# Interface mutations in a nanobody against TVNIR_3317

Target, the bacterial UPF0225 protein TVNIR_3317: MSKREKHGGGAGEACPCGSGTAREACCGRYLDGEAAAPTAEALMRSRYSAFVEGRREYLLRTWAEETRPDVLELDPGQRWLGLSIRATSAGGVADDVGEVEFVARSRVGGRGLRLHERSRFRRVDGQWFYVDGSFPGKRLA

Starting binder, a nanobody: QLQLVESGGGLVQAGGSMRLSCAASRNIENYNMGWHRQAPGKQRELVAKIITGGTIYADSVKGRFTISRDNTKNTVYLQMNSLKVEDTAVYYCAAGIFGDKDEYWGQGTQVTVSS

Modelled complex:
Amino acid sequence: MSKREKHGGGAGEACPCGSGTAREACCGRYLDGEAAAPTAEALMRSRYSAFVEGRREYLLRTWAEETRPDVLELDPGQRWLGLSIRATSAGGVADDVGEVEFVARSRVGGRGLRLHERSRFRRVDGQWFYVDGSFPGKRLA
Amino acid sequence: QLQLVESGGGLVQAGGSMRLSCAASRNIENYNMGWHRQAPGKQRELVAKIITGGTIYADSVKGRFTISRDNTKNTVYLQMNSLKVEDTAVYYCAAGIFGDKDEYWGQGTQVTVSS
Repeated sequence: MSKREKHGGGAGEACPCGSGTAREACCGRYLDGEAAAPTAEALMRSRYSAFVEGRREYLLRTWAEETRPDVLELDPGQRWLGLSIRATSAGGVADDVGEVEFVARSRVGGRGLRLHERSRFRRVDGQWFYVDGSFPGKRLA
Repeated sequence: QLQLVESGGGLVQAGGSMRLSCAASRNIENYNMGWHRQAPGKQRELVAKIITGGTIYADSVKGRFTISRDNTKNTVYLQMNSLKVEDTAVYYCAAGIFGDKDEYWGQGTQVTVSS
């Protein structure tokens, strides 16, 4: 539990998701349990921030039951560099399903990684859950 | 296309250790690499998977198995410690691109744990 000695959670700190607002007014509301994410995009942003901050329990709790892994271990060597939301399909406050296409960038062992994914979400009892990802492009190297 | 070749399986005593290797024919850095197994009379199950940002394990292997990879060698490993008879299965290396879809599979390697 000593890994939280770095930044994280401080007032006025920019949200890791890159929204341009403070963490407390953005993903922090959901990560800290003050509210449920109201849209698929808000959930997607909060899950990105959870990876940045090592919030494993938040990731599992917001994972749809049918796709939720038994055990998740986060990679402390992965440094997240940014998130860009590219598109959304449904996923609004009145919807029960949604998709969010995004690009997330990170570094592991000095090597840059670019994740381009279209994530599927569904809402159950007023709460959004991550289901799985699919490829917007689909090219296998 | 991506080709996967497993090695390292065989016979091992309960309580022992074994390391499986999966050699890939090309760069695996952007794949979700994983191991699955199928025991006699059972359905194939996920054992461990590397995803962006972390790793996933089946509850039955928690604390005993470790998945890792070496991107410079295009190789994925499964270190199996404290082996039990219940770990007896054919182990398959798999690679997927997103989510829980695995698209490429190896031929499998037998692991037999004797009491």

All structures and binding outcomes were predictions, with no experiment behind them. Residues are numbered sequentially along each chain, rather than by an antibody scheme.

The site lay along target Pro69 to Trp80, across Leu115, and around Asp132 to Leu140. In the binder's CDR2 loop, Thr55 and Tyr57 paired backbone to backbone with target strand residues Glu73 and Val71, while framework residues Asp59 and Lys62 met target Asp70 and Val71. CDR3 lay beside target Asp132 and Ser134, and CDR1 touched target Leu113. This binder was the first working design, and each trial was compared with the working design of the moment.

1. With Thr52→Ser and Phe98→Asp in place, the binder was predicted to fall far short of the working design. Binder Thr52 had rested against target Trp80 and Leu115, and Phe98 against target Ser134. The variant could not be placed reliably. Replacing a ring with a carboxylate near acidic target Asp132 may have been costly, but neither mutation was tested alone.

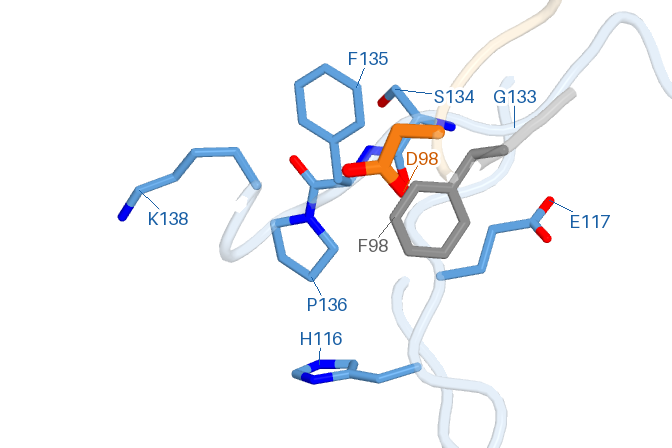
Phe98→Asp is overlaid on the earlier pose near target Ser134 and Phe135, with the old side chain gray, the new one orange and target residues blue. In every panel, a dashed line is a polar contact in that particular model; the text follows the consensus of the predictions, so the two can differ.

2. For Asn32→Tyr and Asp100→Ser, the prediction was much looser binding. Asn32 in CDR1 had made no steady contact, and Asp100 in CDR3 had faced the like charge of target Asp132. Those contacts did not explain the loss, and no dependable model of the new complex emerged.

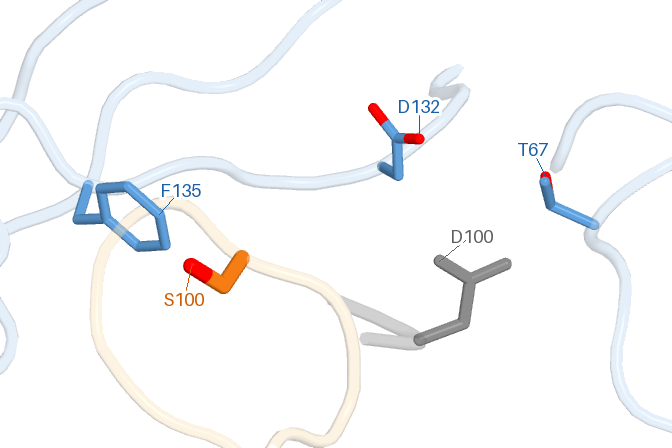
Asp100→Ser is overlaid on the earlier pose near target Thr67, Asp132 and Phe135.

3. The variant carrying Asn32→Tyr and Gly99→Tyr was predicted to gain greatly in affinity, and it became the working design. Unlike the asparagine, Tyr32 hydrogen-bonded to target Glu117 and covered target Gly133, Ser134 and Phe135. Where Gly99 had only grazed target Gly133, Tyr99 paired with its backbone, lay against target Trp63, Thr67 and Asp132, and hydrogen-bonded to the Thr67 backbone. Binder Thr52 gained a hydrogen bond to target Glu117, and binder Ile97 paired with the target Phe135 backbone, although binder Gly53 lost its bonds to target Asp75 and Gln78. Since Tyr32 had also featured in trial 2, its value probably depended on the accompanying CDR3 residues.

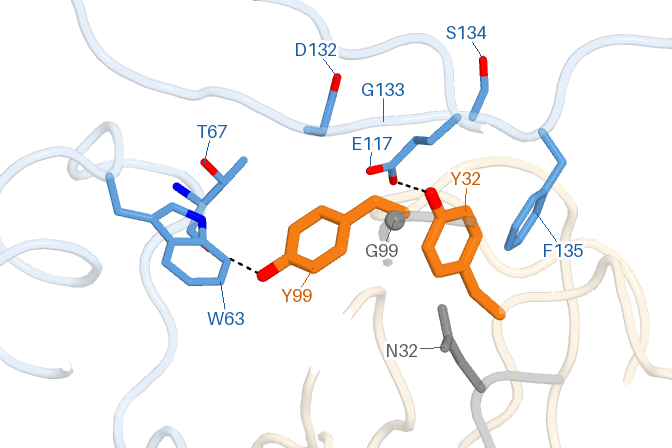
Gly99→Tyr and Asn32→Tyr are shown with target Trp63, Thr67, Glu117 and Asp132 to Phe135.

4. Under Gly53→Phe and Ile97→Thr, predicted affinity decreased. Phe53 filled a hydrophobic pocket that glycine had only skirted, lined by target Met44, Tyr48, Phe51, Trp80, Phe102 and Ala104. Thr97 kept the backbone bond to target Phe135, but binder Tyr99 stopped packing against target Thr67. The added burial was apparently too little to offset the pair's costs.

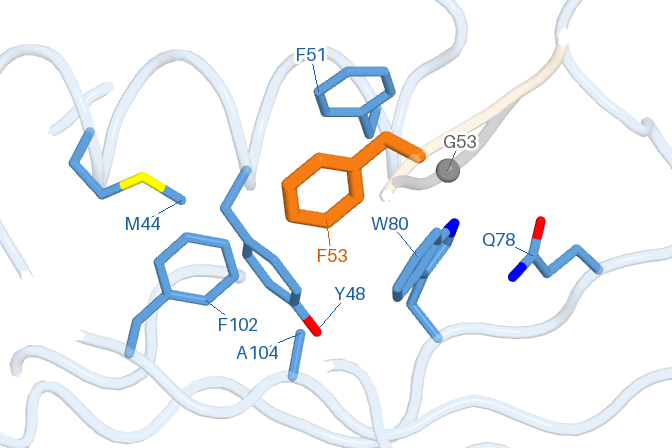
Gly53→Phe is shown among target Met44, Tyr48, Phe51, Trp80 and Phe102.

5. With Asn30→Tyr and Tyr32→Asn in place, the binder was predicted to underperform the working design by a wide margin. Both original CDR1 residues had touched target Phe135, and Tyr32 had bonded to target Glu117. No reliable binding mode emerged, suggesting that a tyrosine at 30 could not stand in for one at 32.

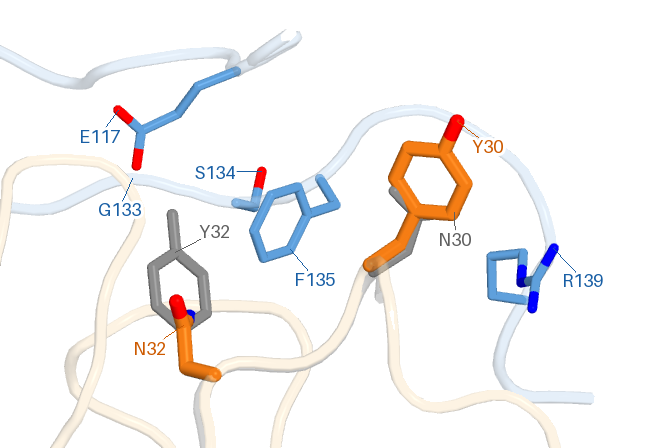
Asn30→Tyr and Tyr32→Asn are overlaid on the earlier pose near target Glu117 and Phe135.

6. For Asn30→Pro and Tyr32→Phe, modelled binding was far looser, and the binder's placement was uncertain. Phenylalanine kept the ring but lacked the hydroxyl that had reached target Glu117. Proline may also have distorted CDR1 beside target Phe135, so the hydroxyl's contribution was not isolated.

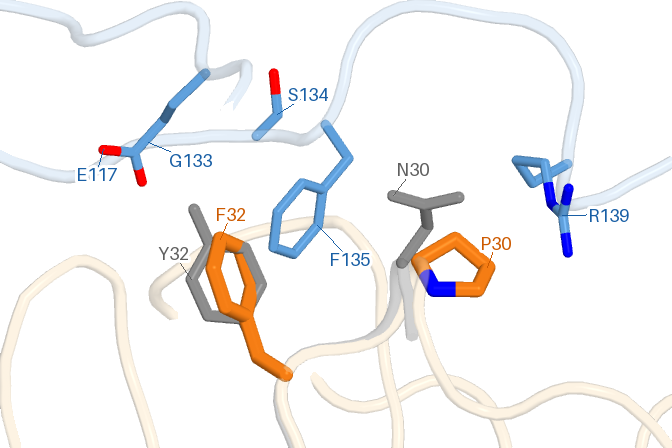
Tyr32→Phe and Asn30→Pro are overlaid on the earlier pose near target Glu117 and Gly133 to Phe135.

7. The variant carrying Thr52→Tyr and Gly54→His was expected to lose much of its affinity. Thr52 had sat against target Leu115 and bonded to target Glu117, while Gly54 had brushed target Glu73. The new rings may have crowded this CDR2 turn, though there was no trustworthy structure to confirm it.

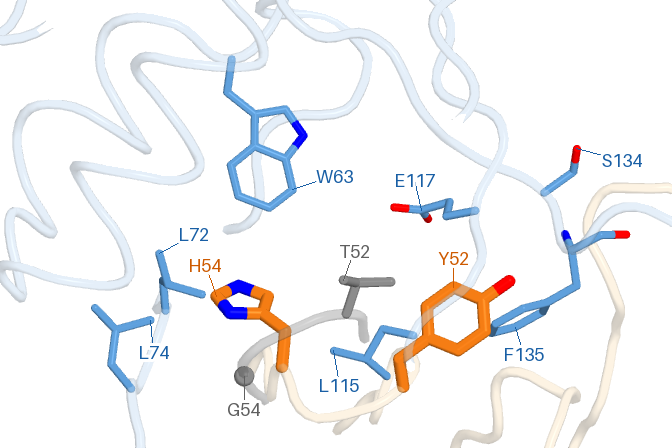
Thr52→Tyr and Gly54→His are overlaid on the earlier pose near target Leu72, Leu74, Leu115 and Glu117.

8. Under Thr52→Ser and Asp100→Ser, predicted affinity increased, and both mutations were carried forward. Ser52 preserved the contacts with target Leu115 and Glu117. Ser100 replaced a like-charge encounter with hydrogen bonds to target Asp132, which the backbone of binder Tyr99 now also reached. Relief of repulsion was a plausible cause, although the mutations were not separated. Each had appeared earlier in a much poorer variant, so context evidently mattered.

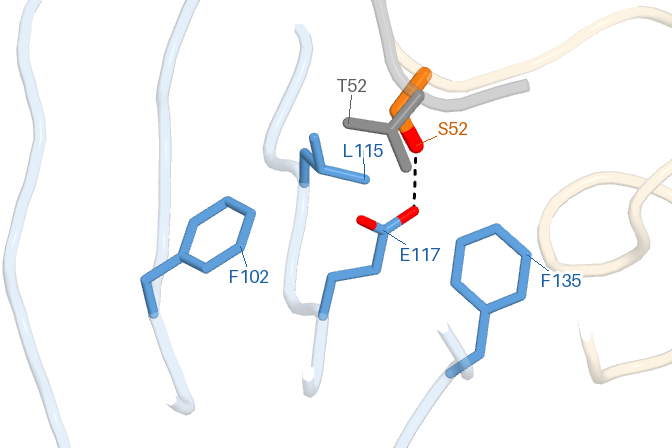
Thr52→Ser is shown with target Phe102, Leu115, Glu117 and Phe135.

9. With Tyr31→Phe and Gly53→Arg in place, the binder was predicted to trail far behind the working design. Tyr31 had leaned on target Leu140, and Gly53 had bordered the hydrophobic pocket. A charged arginine probably suited that pocket poorly, but the model was too uncertain to show new contacts.

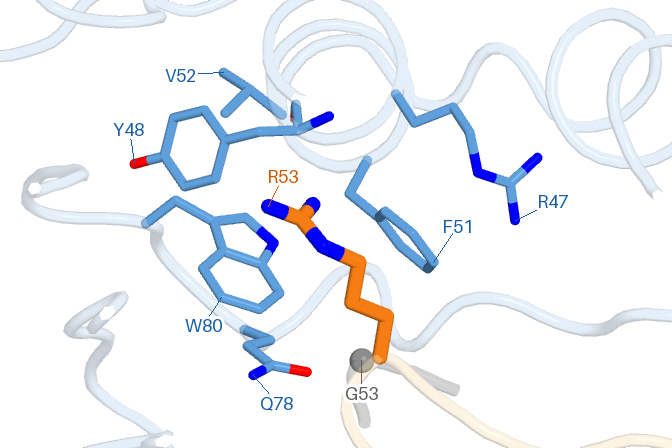
Gly53→Arg is overlaid on the earlier pose near target Arg47, Tyr48, Phe51 and Trp80.

10. For Gly53→Phe and Ser100→Gly, the prediction was much weaker binding. Phe53 reached into the pocket at target Phe51, Trp80 and Phe102. Gly100, however, made no steady contact, and binder positions 99 and 100 both lost their hydrogen bonds to target Asp132. That polar network seemed to matter more than filling the pocket.

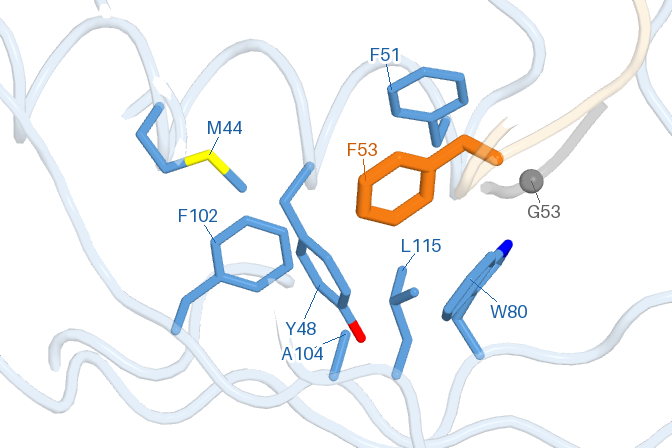
Gly53→Phe is shown with target Phe51, Trp80, Phe102 and Leu115.

11. The variant carrying Ser52→Thr and Gly53→Phe was predicted to keep about the same affinity, and it was not adopted. Thr52 retained serine's contacts with target Leu115 and Glu117, and Phe53 again occupied the pocket. Even with the bonds to target Asp132 intact, the extra packing brought no net gain, though opposing effects of the mutations could have cancelled.

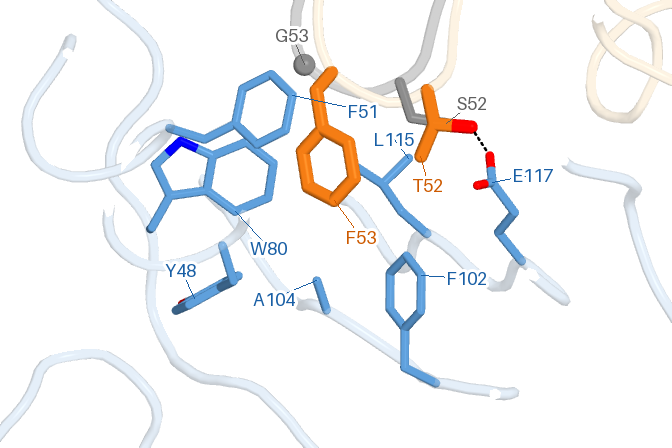
Gly53→Phe and Ser52→Thr are shown with target Phe51, Trp80, Phe102, Leu115 and Glu117.

12. Under Tyr32→Ile and Ile97→Val, computed affinity decreased sharply, and no convincing complex was found. Isoleucine could not reproduce tyrosine's hydrogen bond to target Glu117 or its flat face against target Gly133 and Phe135. Valine shortened a side chain that had touched target Leu140. Either change may have contributed.

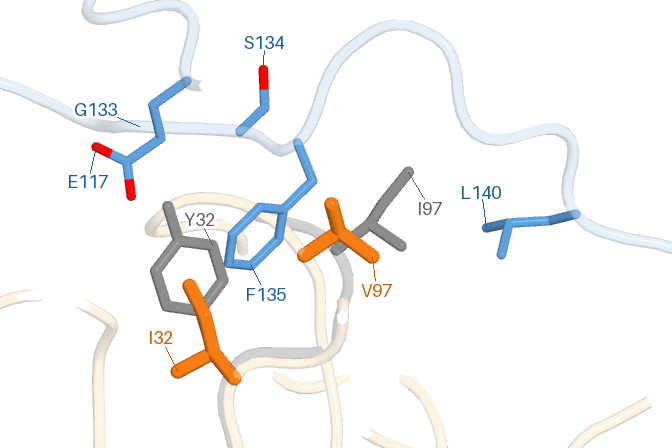
Ile97→Val and Tyr32→Ile are overlaid on the earlier pose near target Glu117, Phe135 and Leu140.

13. With Phe98→Tyr and Tyr99→Ile in place, the binder was predicted to outbind the working design, which it replaced. Tyr98 rested on target Ser134 as phenylalanine had. Ile99 gave up the contacts with target Trp63 and Thr67 but kept the backbone bonds to target Asp132 and Gly133. The contacts did not explain the gain, though they suggested that a ring at 99 was dispensable.

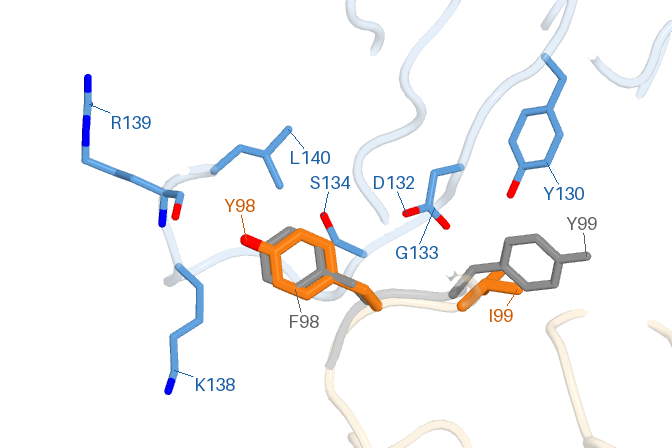
Tyr99→Ile and Phe98→Tyr are shown with target Tyr130, Asp132, Gly133 and Ser134.

14. For Glu29→Val and Tyr32→Met, modelled binding was far looser. Glu29 had scarcely reached target Phe135, and Val29 had no steady partner. Met32 still touched target Phe135 but lost tyrosine's contacts with target Glu117, Gly133 and Ser134. Binder Ser52 also lost its bond to target Glu117, and leaving that carboxylate without these partners was a likely cost.

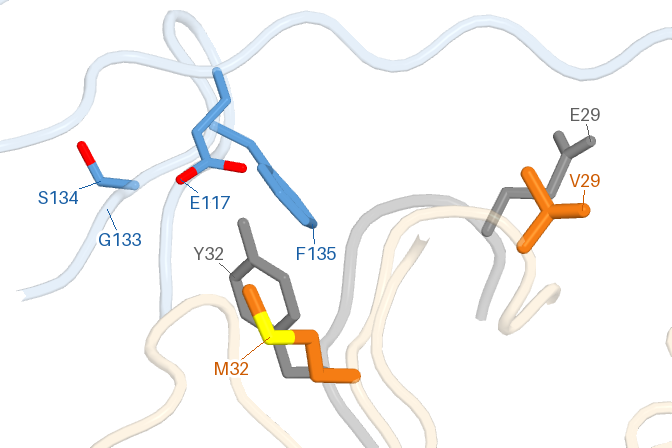
Tyr32→Met and Glu29→Val are shown with target Glu117 and Gly133 to Phe135.

15. The variant carrying Ile51→Val and Ser52→Thr was expected to lose affinity. Val51 gave up isoleucine's light touch on target Trp63 and Leu72, while Thr52 kept serine's contacts and also pressed against target Glu117. These small differences did not clearly account for the decline.

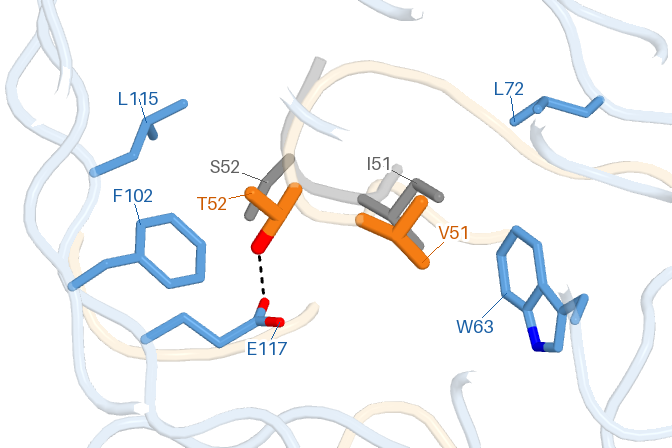
Ser52→Thr and Ile51→Val are shown with target Trp63, Leu72, Leu115 and Glu117.

16. Under Gly53→Phe and Ser100→Pro, predicted affinity decreased steeply. Phe53 again filled the pocket that glycine had left open. Pro100, having neither a hydroxyl nor a backbone NH, merely rested against target Asp132, and binder Ile99 lost its hydrogen bond to that residue. As in trial 10, the broken polar network was the likelier cause.

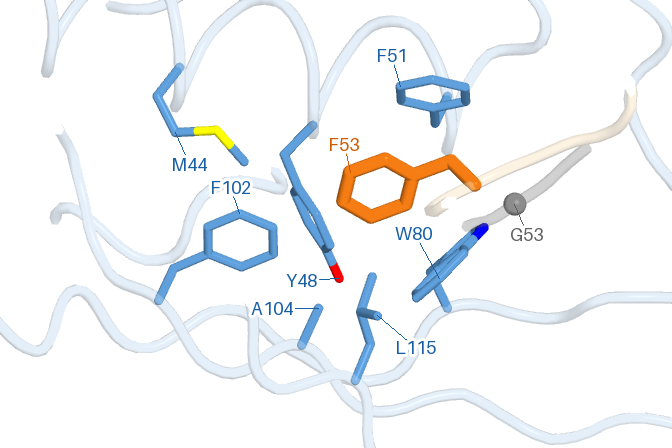
Gly53→Phe is shown among target Met44, Phe51, Trp80, Phe102, Ala104 and Leu115.

The best design was that of trial 13, predicted to bind far better than the start. It carried the net mutations Asn32→Tyr, Thr52→Ser, Phe98→Tyr, Gly99→Ile and Asp100→Ser.

Final binder: QLQLVESGGGLVQAGGSMRLSCAASRNIENYYMGWHRQAPGKQRELVAKIISGGTIYADSVKGRFTISRDNTKNTVYLQMNSLKVEDTAVYYCAAGIYISKDEYWGQGTQVTVSS

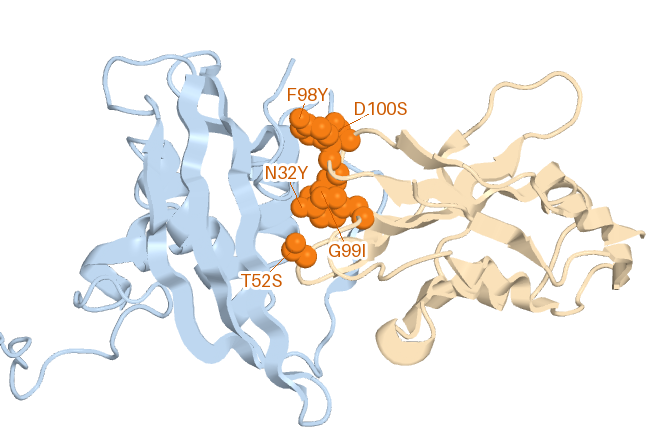
The final complex is shown with the target pale blue, the binder pale orange and the side chains that differ from the start as orange spheres.

The predictions favored a binder that paired its backbone with the target on both sides of the site: Thr55 and Tyr57 with target Glu73 and Val71, and Ile97 and Ile99 with target Phe135 and Gly133. They also favored hydroxyl groups facing the target's acids, namely Tyr32 and a small Ser52 at target Glu117, and Ser100 at target Asp132. The Tyr32 ring covered target Gly133 to Phe135. An aromatic residue suited binder position 98, and either tyrosine or isoleucine served at 99.

Because mutations came in pairs, the cautions remained inferences. The predictions disfavored replacing binder Tyr32 once CDR3 was engaged, placing acidic residues near target Asp132, and putting glycine or proline at 100. Bulky rings at 52 and 54 and arginine at 53 also appeared only in much poorer variants. Glycine sufficed at 53, since no variant that filled the neighboring pocket with phenylalanine improved predicted binding.